# Redesigning a nanobody against a Terrabacteria group-specific protein

The target, a group-specific protein from the Terrabacteria group: MWKQSAAFIVKIKKGAIAMSKSKVMEIESIVENMISFQSMANEYDDTMKTHIDFFSKLAYQFSEYAMKSKSKEDYLCLVKDFVIELNKLNEKADFTLIETDEREQIYLFIENVSKKLGYIFDYDITEEEREW

The starting binder, a 118-residue nanobody (VHH): QVQLVESGGGLVQPGGSLRLSCVASGFITHPSYMNWFRQAPGKEREFVAGVSLIFGITYYADSVKGRFTVSRDDAKNTVYLQMNSLKPEDTGVYYCKRDLTTRGDSLWGQGTQVTVSS

This is the structural model for those sequences.
């Protein structure tokens, strides 16, 4: 268990606040675009709302767990599992939840989380597992 | 280094219940999935149920939805499969499988026999 000091607590709070603000802005933007697209296509029913809510939950969990990763390798495992969960969610939504626009937004979201953690990659870390 | 041991199989009458356990031993450094598969004689292994250990999300094959429940005890490195309303077609060897996500490898247990018969 980590020693609890005032300086340590302030550092954790600042990091958590910054990540929370960033994930809220990006995740909510993606969710709003999903809702808008499905509404304009007349496909925003209770089932689709459930899928979008589940996406939001996954994205917030990903962000939270990313801040707890202890190494670049731990982070890559988290990205892999997040992408796999998105594969399953998209299949459940008959492949209509995540298309080109959503893919680009989600990729940028993941890239921004990587940058906040100080991890730089020269390849697409989602490509191996991504089915969307 | 990581080993999976299934237990809890047996002979049960139709409509009965069994609880399977899958205990993981050794150090597990990265979160992954723990899944249950089954294999009837002369058939391929098929997915039954599973859980994402990172996200806590459970998944079920259509044939077992509403009858089977996956749960876990992280302190014991154990995943459970509660099987209710068992049918003869649930008969088979049940395997747990752990995906080792950082390496793309998989680890299988030895299996436990479940027989549903009058």
């Amino acid at each position: 268990m980590w020693k609890q000091s005032a300086a340590f607590i302030v550092k954790i709070k600042k990091g958590a606040i910054a990540m929370s603000k960033s994930k809220v802005m990006e995740i909510e933007s993606i969710v709003e675009n999903m809702i808008s697209f499905q509404s304009m296509a007349n496909e925003y029913d209770d089932t689709m709302k459930t899928h979008i809510d589940f996406f939001s939950k996954l994205a917030y969990q990903f962000s939270e767990y990313a801040m707890k990763s202890k190494s670049k390798e731990d982070y890559l495992c988290l990205v892999k599992d997040f992408v796999i969960e998105l594969n399953k969610l998209n299949e459940k939504a008959d492949f209509t939840l995540i298309e080109t626009d959503e893919r680009e937004q989600i990729y940028l979201f993941i890239e921004n989380v990587s940058k906040k953690l100080g991890y730089i990659f020269d390849y697409d870390i989602t490509e191996e597992e991504r089915e969307w | 280094q990581v080993q999976l041991v299934e237990s809890g199989g047996g002979l049960v009458q139709p409509g009965g219940s069994l609880r399977l356990s899958c205990v993981a031993s050794g150090f597990i450094t990265h979160p992954s999935y723990m899944n249950w598969f089954r294999q009837a004689p002369g058939k391929e292994r098929e997915f039954v149920a599973g859980v994402s250990l990172i996200f806590g999300i459970t998944y079920y094959a259509d044939s077992v939805k509403g009858r089977f429940t996956v749960s876990r005890d992280d302190a014991k490195n154990t995943v459970y499969l509660q099987m209710n309303s068992l049918k003869p077609e649930d008969t088979g060897v049940y395997y747990c499988k752990r995906d080792l996500t950082t390496r793309g490898d998989s680890l299988w247990g030895q299996g436990t026999q479940v027989t549903v018969s009058s």

Every structure and outcome here was computed, and none comes from an assay. Residues are numbered sequentially along each chain, without an antibody numbering scheme.

The site was mostly helical, with a hydrophobic patch (target Phe54, Leu58, Tyr65, Leu78 and Phe82) beside a run of acids (target Glu73, Asp74, Asp81 and Glu85). The binder's CDR2 loop covered the patch, CDR1 lay along the acids, and CDR3 touched target Cys77. Each candidate was made from the parent, the best design at that point, and compared with it.

## 1. His30→Asn

Relative to the parent, His30→Asn in CDR1 made the nanobody a far poorer predicted binder. The histidine had packed against target Glu73, Asp74 and Cys77 and hydrogen-bonded to Asp74. The candidate could not be placed confidently on the target. Asparagine can also donate hydrogen bonds, but probably lacked the ring's reach and packing surface.

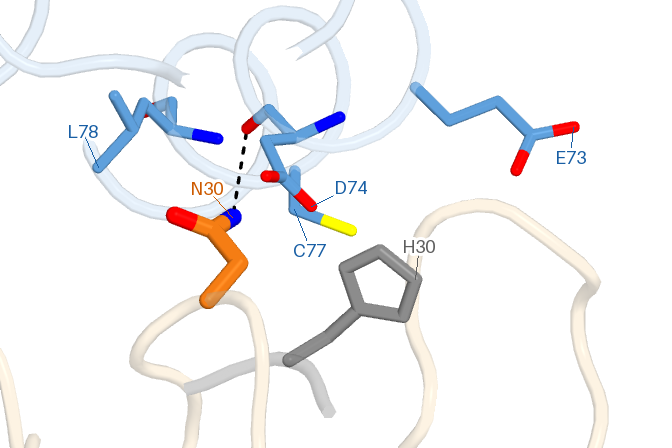
His30→Asn near target Glu73, Asp74 and Cys77, with the old side chain gray, the new one orange and target residues blue. Dashes in these pictures mark polar contacts in a single prediction; the description keeps to bonds found in a majority of the models.

## 2. Ile57→Thr

With Ile57→Thr in CDR2, predicted affinity rose. Isoleucine had packed against target Phe54; threonine kept that contact and added a hydrogen bond to target Glu85. A branched side chain bearing both a methyl and a hydroxyl seemed to suit this border between hydrophobic and acidic surface. The candidate became the parent.

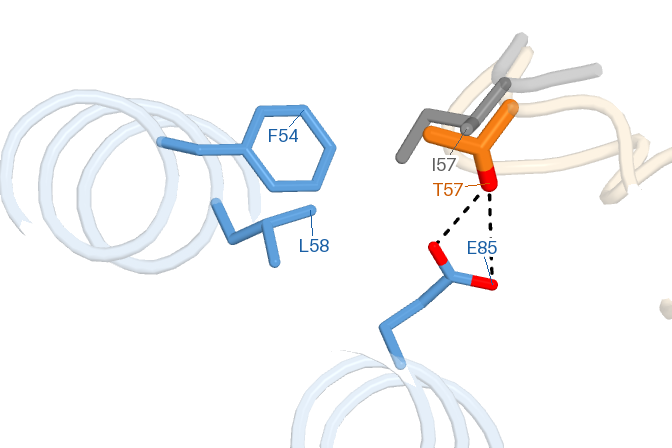
Ile57→Thr with target Phe54, Leu58 and Glu85.

## 3. Ile54→Arg and Phe55→Leu

Two CDR2 changes came together, Ile54→Arg and Phe55→Leu, and the modelled hold was much looser. Binder Ile54 had rested on target Tyr65 and Asp81, while Phe55 nestled among target Leu58, Gln61, Phe62, Leu78, Asp81, Phe82 and Glu85. No reliable binding mode emerged. Bringing a charge to the hydrophobic patch or shrinking the side chain that filled it could each have done harm, and the two were not separated.

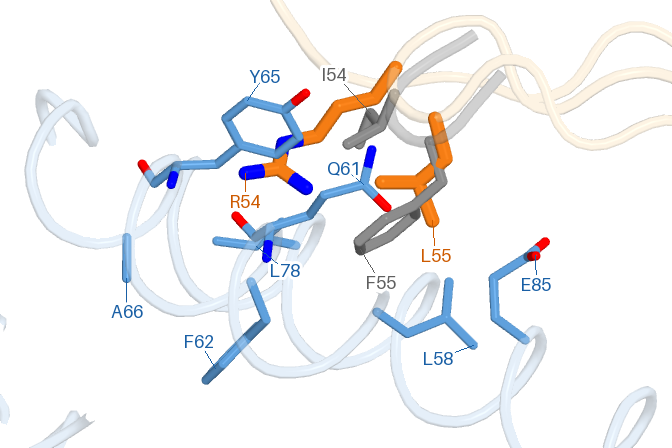
Ile54→Arg and Phe55→Leu, laid onto the parent's pose, with target Leu58, Phe62, Tyr65 and Leu78.

## 4. Ser52→Met

Ser52→Met in CDR2 was predicted to bind far more poorly than the parent. Serine had only grazed target Glu85, yet the candidate had no dependable placement. So light a contact explained little; perhaps the long methionine crowded the neighboring binder residues that bonded to that glutamate.

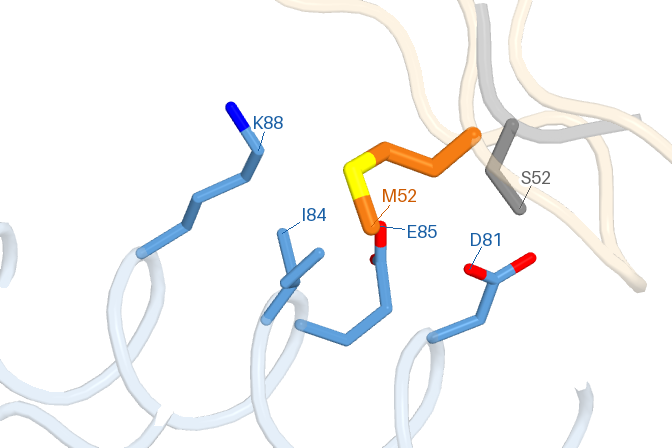
Ser52→Met, laid onto the parent's pose, near target Asp81, Glu85 and Lys88.

## 5. Tyr33→Trp and Ser52→Leu

The binder received Tyr33→Trp in CDR1 and Ser52→Leu in CDR2, and its expected affinity fell sharply. Tyr33 had packed against target Asp81, Ile84 and Lys88 and hydrogen-bonded to Glu85, which Ser52 brushed. The candidate's position on the target was uncertain. Both changes traded a hydroxyl for bulk near that acid. Leucine may have repeated methionine's crowding, but neither change could be blamed alone.

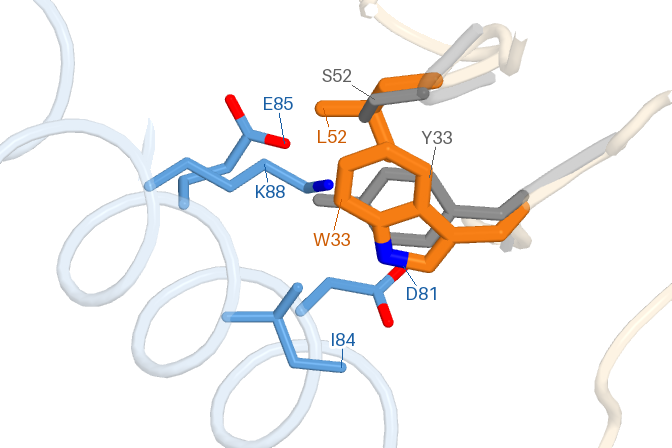
Tyr33→Trp and Ser52→Leu, laid onto the parent's pose, with target Asp81, Ile84, Glu85 and Lys88.

## 6. Asp99→Glu

The change was Asp99→Glu in CDR3, and the computed hold was neither tighter nor looser. Neither acid touched the target consistently, which plausibly explained why extra length mattered so little. Binder His30 lost its packing against target Glu73 at no evident cost. The parent was retained.

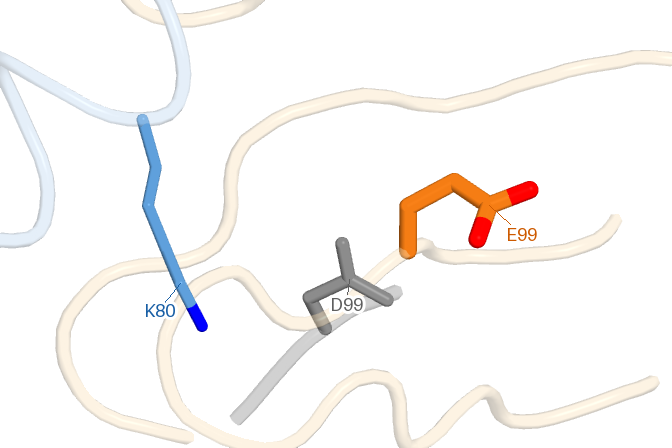
Asp99→Glu with target Lys80.

## 7. Ser32→Tyr

Compared with the parent, Ser32→Tyr in CDR1 gave a much weaker predicted binder. Serine had hydrogen-bonded to target Asp81, whereas the candidate found no convincing fit. Tyrosine carries its hydroxyl at the far end of a rigid ring, which probably could not be accommodated while preserving that bond.

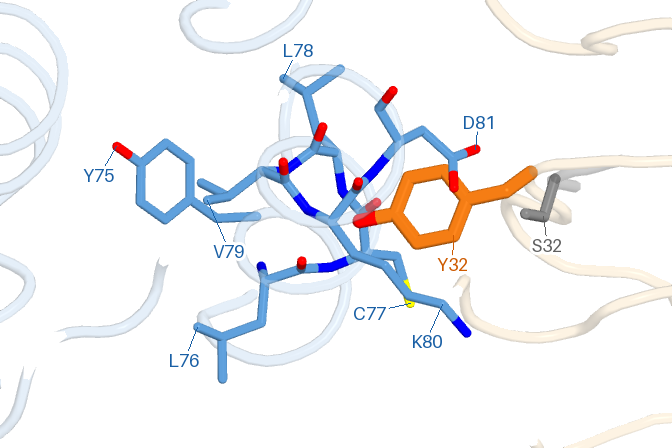
Ser32→Tyr, laid onto the parent's pose, near target Cys77, Lys80 and Asp81.

## 8. Thr101→Val

When Thr101→Val was made in CDR3, modelled affinity dropped steeply. Threonine had made only glancing contact with target Lys80, and the valine candidate could not be positioned with confidence. The two side chains are nearly the same shape, and the contacts did not account for so large a loss.

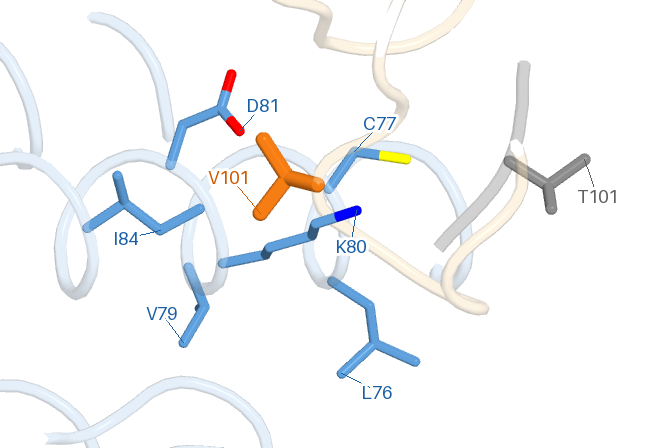
Thr101→Val, laid onto the parent's pose, near target Cys77, Lys80 and Asp81.

## 9. Ser32→Arg and Thr101→Gly

The changes were Ser32→Arg in CDR1 and Thr101→Gly in CDR3, and the predicted hold was tighter. Where serine had offered a hydrogen bond to target Asp81, arginine formed a salt bridge with it and packed against Cys77 and Asp81. Unlike tyrosine, arginine is flexible and complements the acid's charge. Gly101 skimmed target Cys77 instead of Lys80 and may have made room or relaxed the loop. The gain belonged to the pair, and both were carried forward.

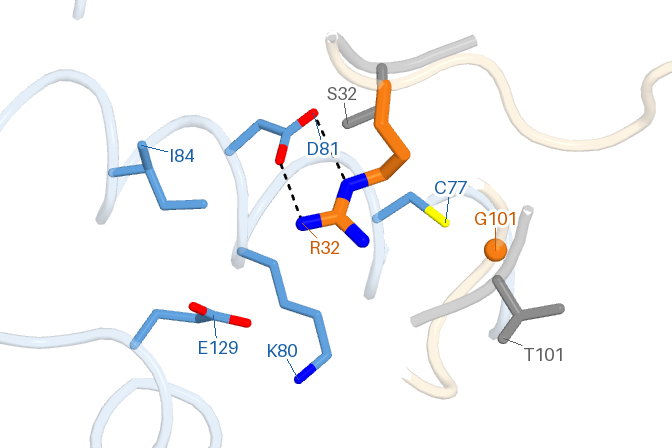
Ser32→Arg and Thr101→Gly with target Cys77, Lys80 and Asp81.

## 10. His30→Asn and Tyr33→Arg

Against the new parent, His30→Asn with Tyr33→Arg, both in CDR1, made a far poorer binder in the prediction. The changes removed the histidine bonded to target Asp74 and the tyrosine bonded to target Glu85, and no trustworthy complex resulted. Asn30 had already been costly alone, so this said little about Arg33.

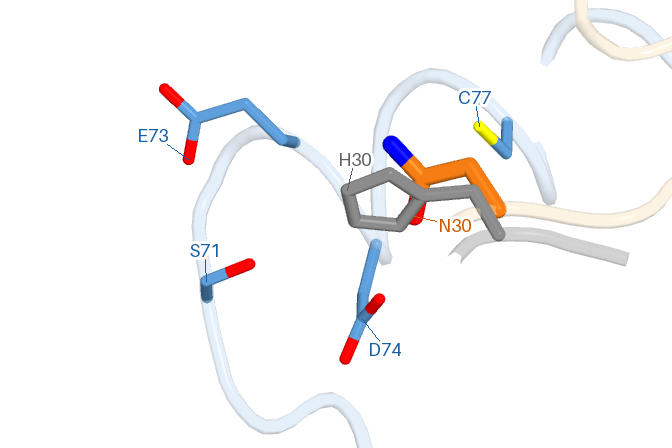
The His30→Asn change, laid onto the parent's pose, with target Glu73, Asp74 and Cys77.

## 11. Thr102→Ser

With Thr102→Ser in CDR3, computed affinity increased. Threonine had packed against target Leu76 and Lys80. Serine kept both contacts and hydrogen-bonded to target Glu73 through its side chain and through the backbone. Shedding the methyl perhaps let the loop settle closer to that acid. Binder Tyr33 stopped packing against target Glu85 but kept its hydrogen bond there. This candidate became the parent.

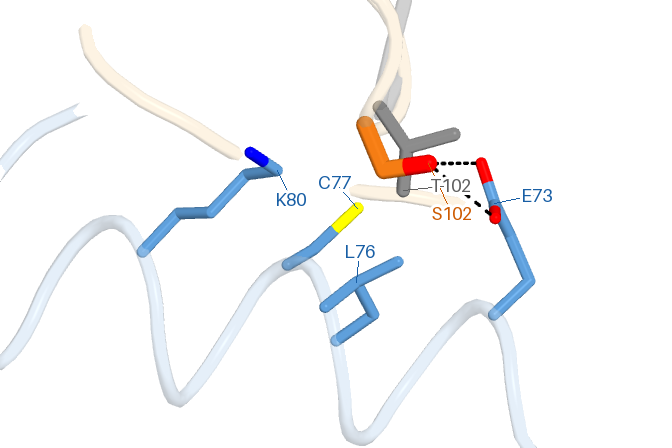
Thr102→Ser with target Glu73, Leu76 and Lys80.

## 12. His30→Trp

The change was His30→Trp in CDR1, and the expected hold was far looser. Tryptophan packed against target Tyr65, Lys68, Ser69 and Asp74, giving up histidine's hydrogen bond to Asp74 and its contacts with Glu73 and Cys77. Binder Arg32 also lost its packing on target Asp81, as did binder Tyr33 on target Ile84 and Lys88. The larger ring apparently found another resting place and unseated the rest of the loop.

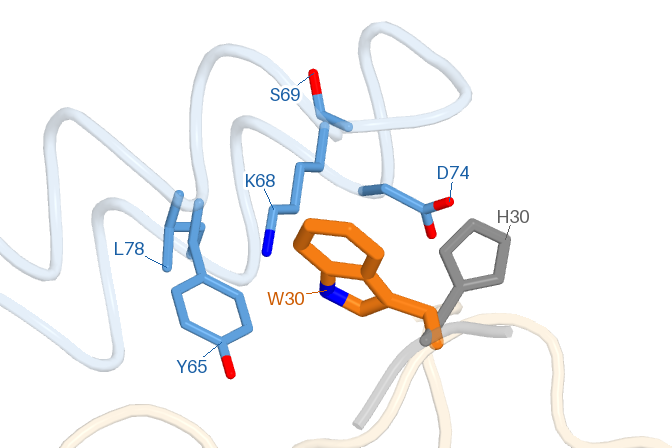
His30→Trp, with the parent laid onto the new pose, near target Tyr65, Lys68, Ser69 and Asp74.

## 13. Thr57→Ala

Relative to the parent, Thr57→Ala in CDR2 made a much poorer modelled binder. Threonine had packed against target Phe54 and Glu85 and hydrogen-bonded to the latter; with alanine, the binding mode was unresolved. Isoleucine had supported a complex without that bond, so the loss of branched bulk against target Phe54 probably mattered too.

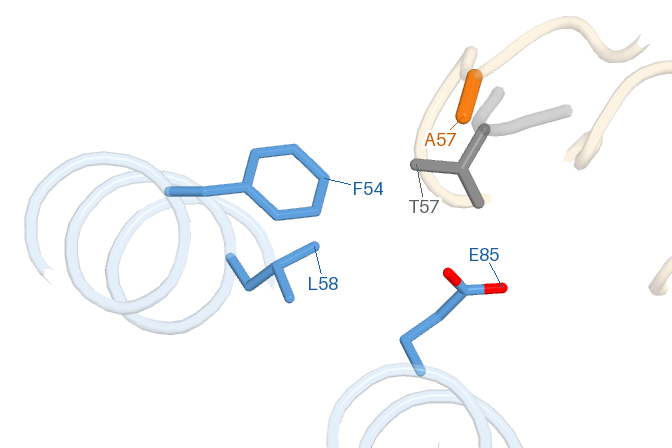
Thr57→Ala with target Phe54, Leu58 and Glu85.

## 14. Tyr33→Arg

Tyr33→Arg was made in CDR1, this time alone, and predicted affinity fell a long way. Tyrosine had lain against target Asp81, Ile84 and Lys88 while bonding to Glu85. The arginine candidate had no credible placement. Although the nearby acids might have welcomed a positive charge, arginine presumably could not replace the ring's packing and may have been repelled by target Lys88.

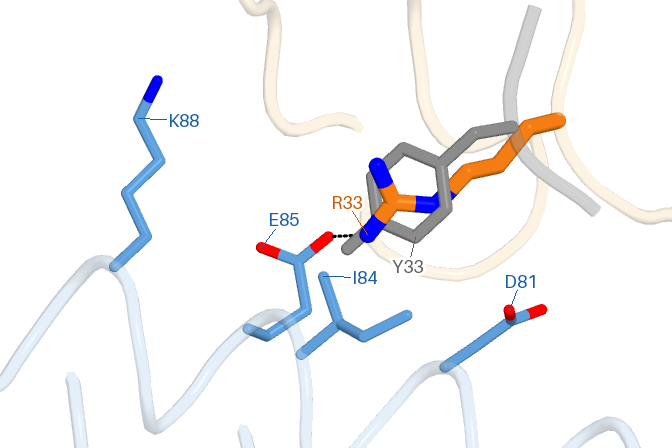
Tyr33→Arg with target Asp81, Ile84, Glu85 and Lys88.

## 15. His30→Asn

The change was His30→Asn in CDR1, now on the updated parent, and the computed hold was much looser. Histidine had still been covering target Glu73, Asp74 and Cys77, and asparagine again left the complex ill-defined. The contacts gained elsewhere evidently did not make this ring dispensable.

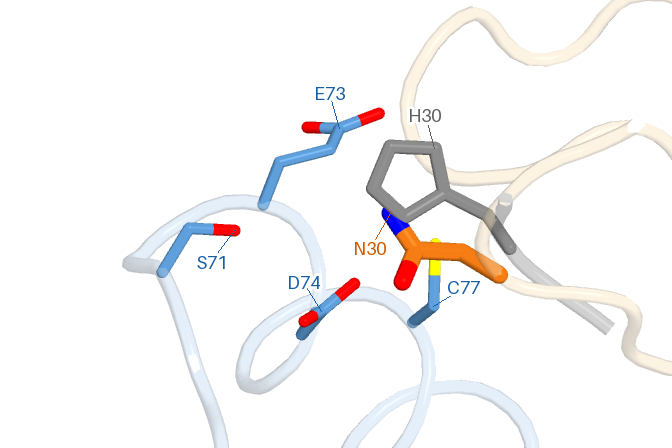
His30→Asn, laid onto the parent's pose, with target Ser71, Glu73, Asp74 and Cys77.

## 16. Tyr33→Glu

Next to the parent, Tyr33→Glu in CDR1 was a far weaker predicted binder. It removed the ring that packed on target Ile84 and the hydroxyl that bonded to target Glu85, and no confident arrangement was found. A carboxylate near target Asp81 and Glu85 was likely repelled. Since the opposite charge had also fared badly, losing tyrosine's particular fit seemed the common cause.

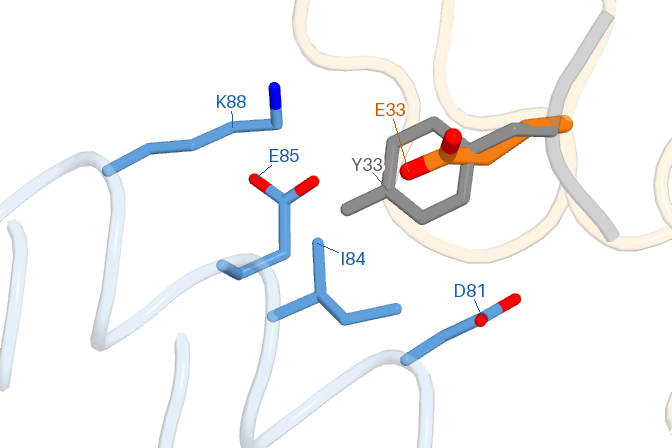
Tyr33→Glu, laid onto the parent's pose, with target Asp81, Ile84, Glu85 and Lys88.

## The final design

The best design was candidate 11: QVQLVESGGGLVQPGGSLRLSCVASGFITHPRYMNWFRQAPGKEREFVAGVSLIFGTTYYADSVKGRFTVSRDDAKNTVYLQMNSLKPEDTGVYYCKRDLGSRGDSLWGQGTQVTVSS

It carried Ser32→Arg, Ile57→Thr, Thr101→Gly and Thr102→Ser. It was predicted to bind far better than the starting nanobody, with a confidently modelled interface.

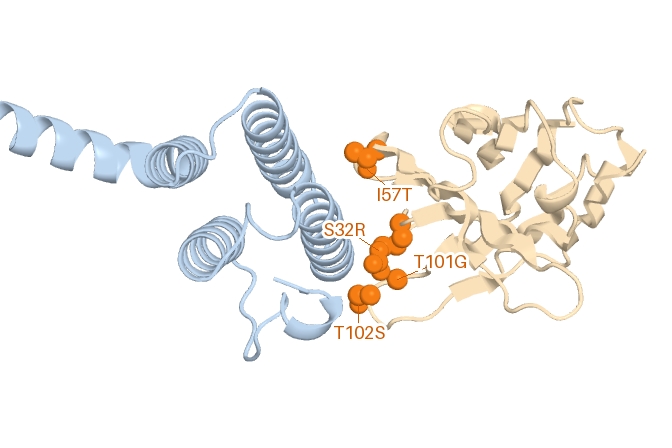
The final complex, with the target pale blue, the binder pale orange and side chains that differ from the start as orange spheres.

## What the target wants from a binder

The predictions favored a nonpolar core on the hydrophobic patch. Binder Phe55 filled it, contacting target Leu58, Phe62, Tyr65, Leu78 and Phe82, with binder Ile54 alongside, although these two were only ever changed together. At the patch's edge, position 57 did best with threonine, which both packed on target Phe54 and bonded to Glu85.

Along the target's acids, the predictions favored well-fitted hydrogen-bond donors: binder His30 for Asp74, Ser102 for Glu73, and Tyr33 and Tyr59 for Glu85, though Tyr59 was never varied. Binder Arg32, introduced together with Gly101, supplied a salt bridge to target Asp81.

On the binder, the predictions argued against asparagine or tryptophan at 30, tyrosine at 32, either charge at 33, bulk at 52, alanine at 57 and valine at 101. Positions 52 and 101 were sensitive despite hardly touching the target. Positive charge was no general answer to this acidic surface: the favored side chains matched each spot in shape as well as chemistry.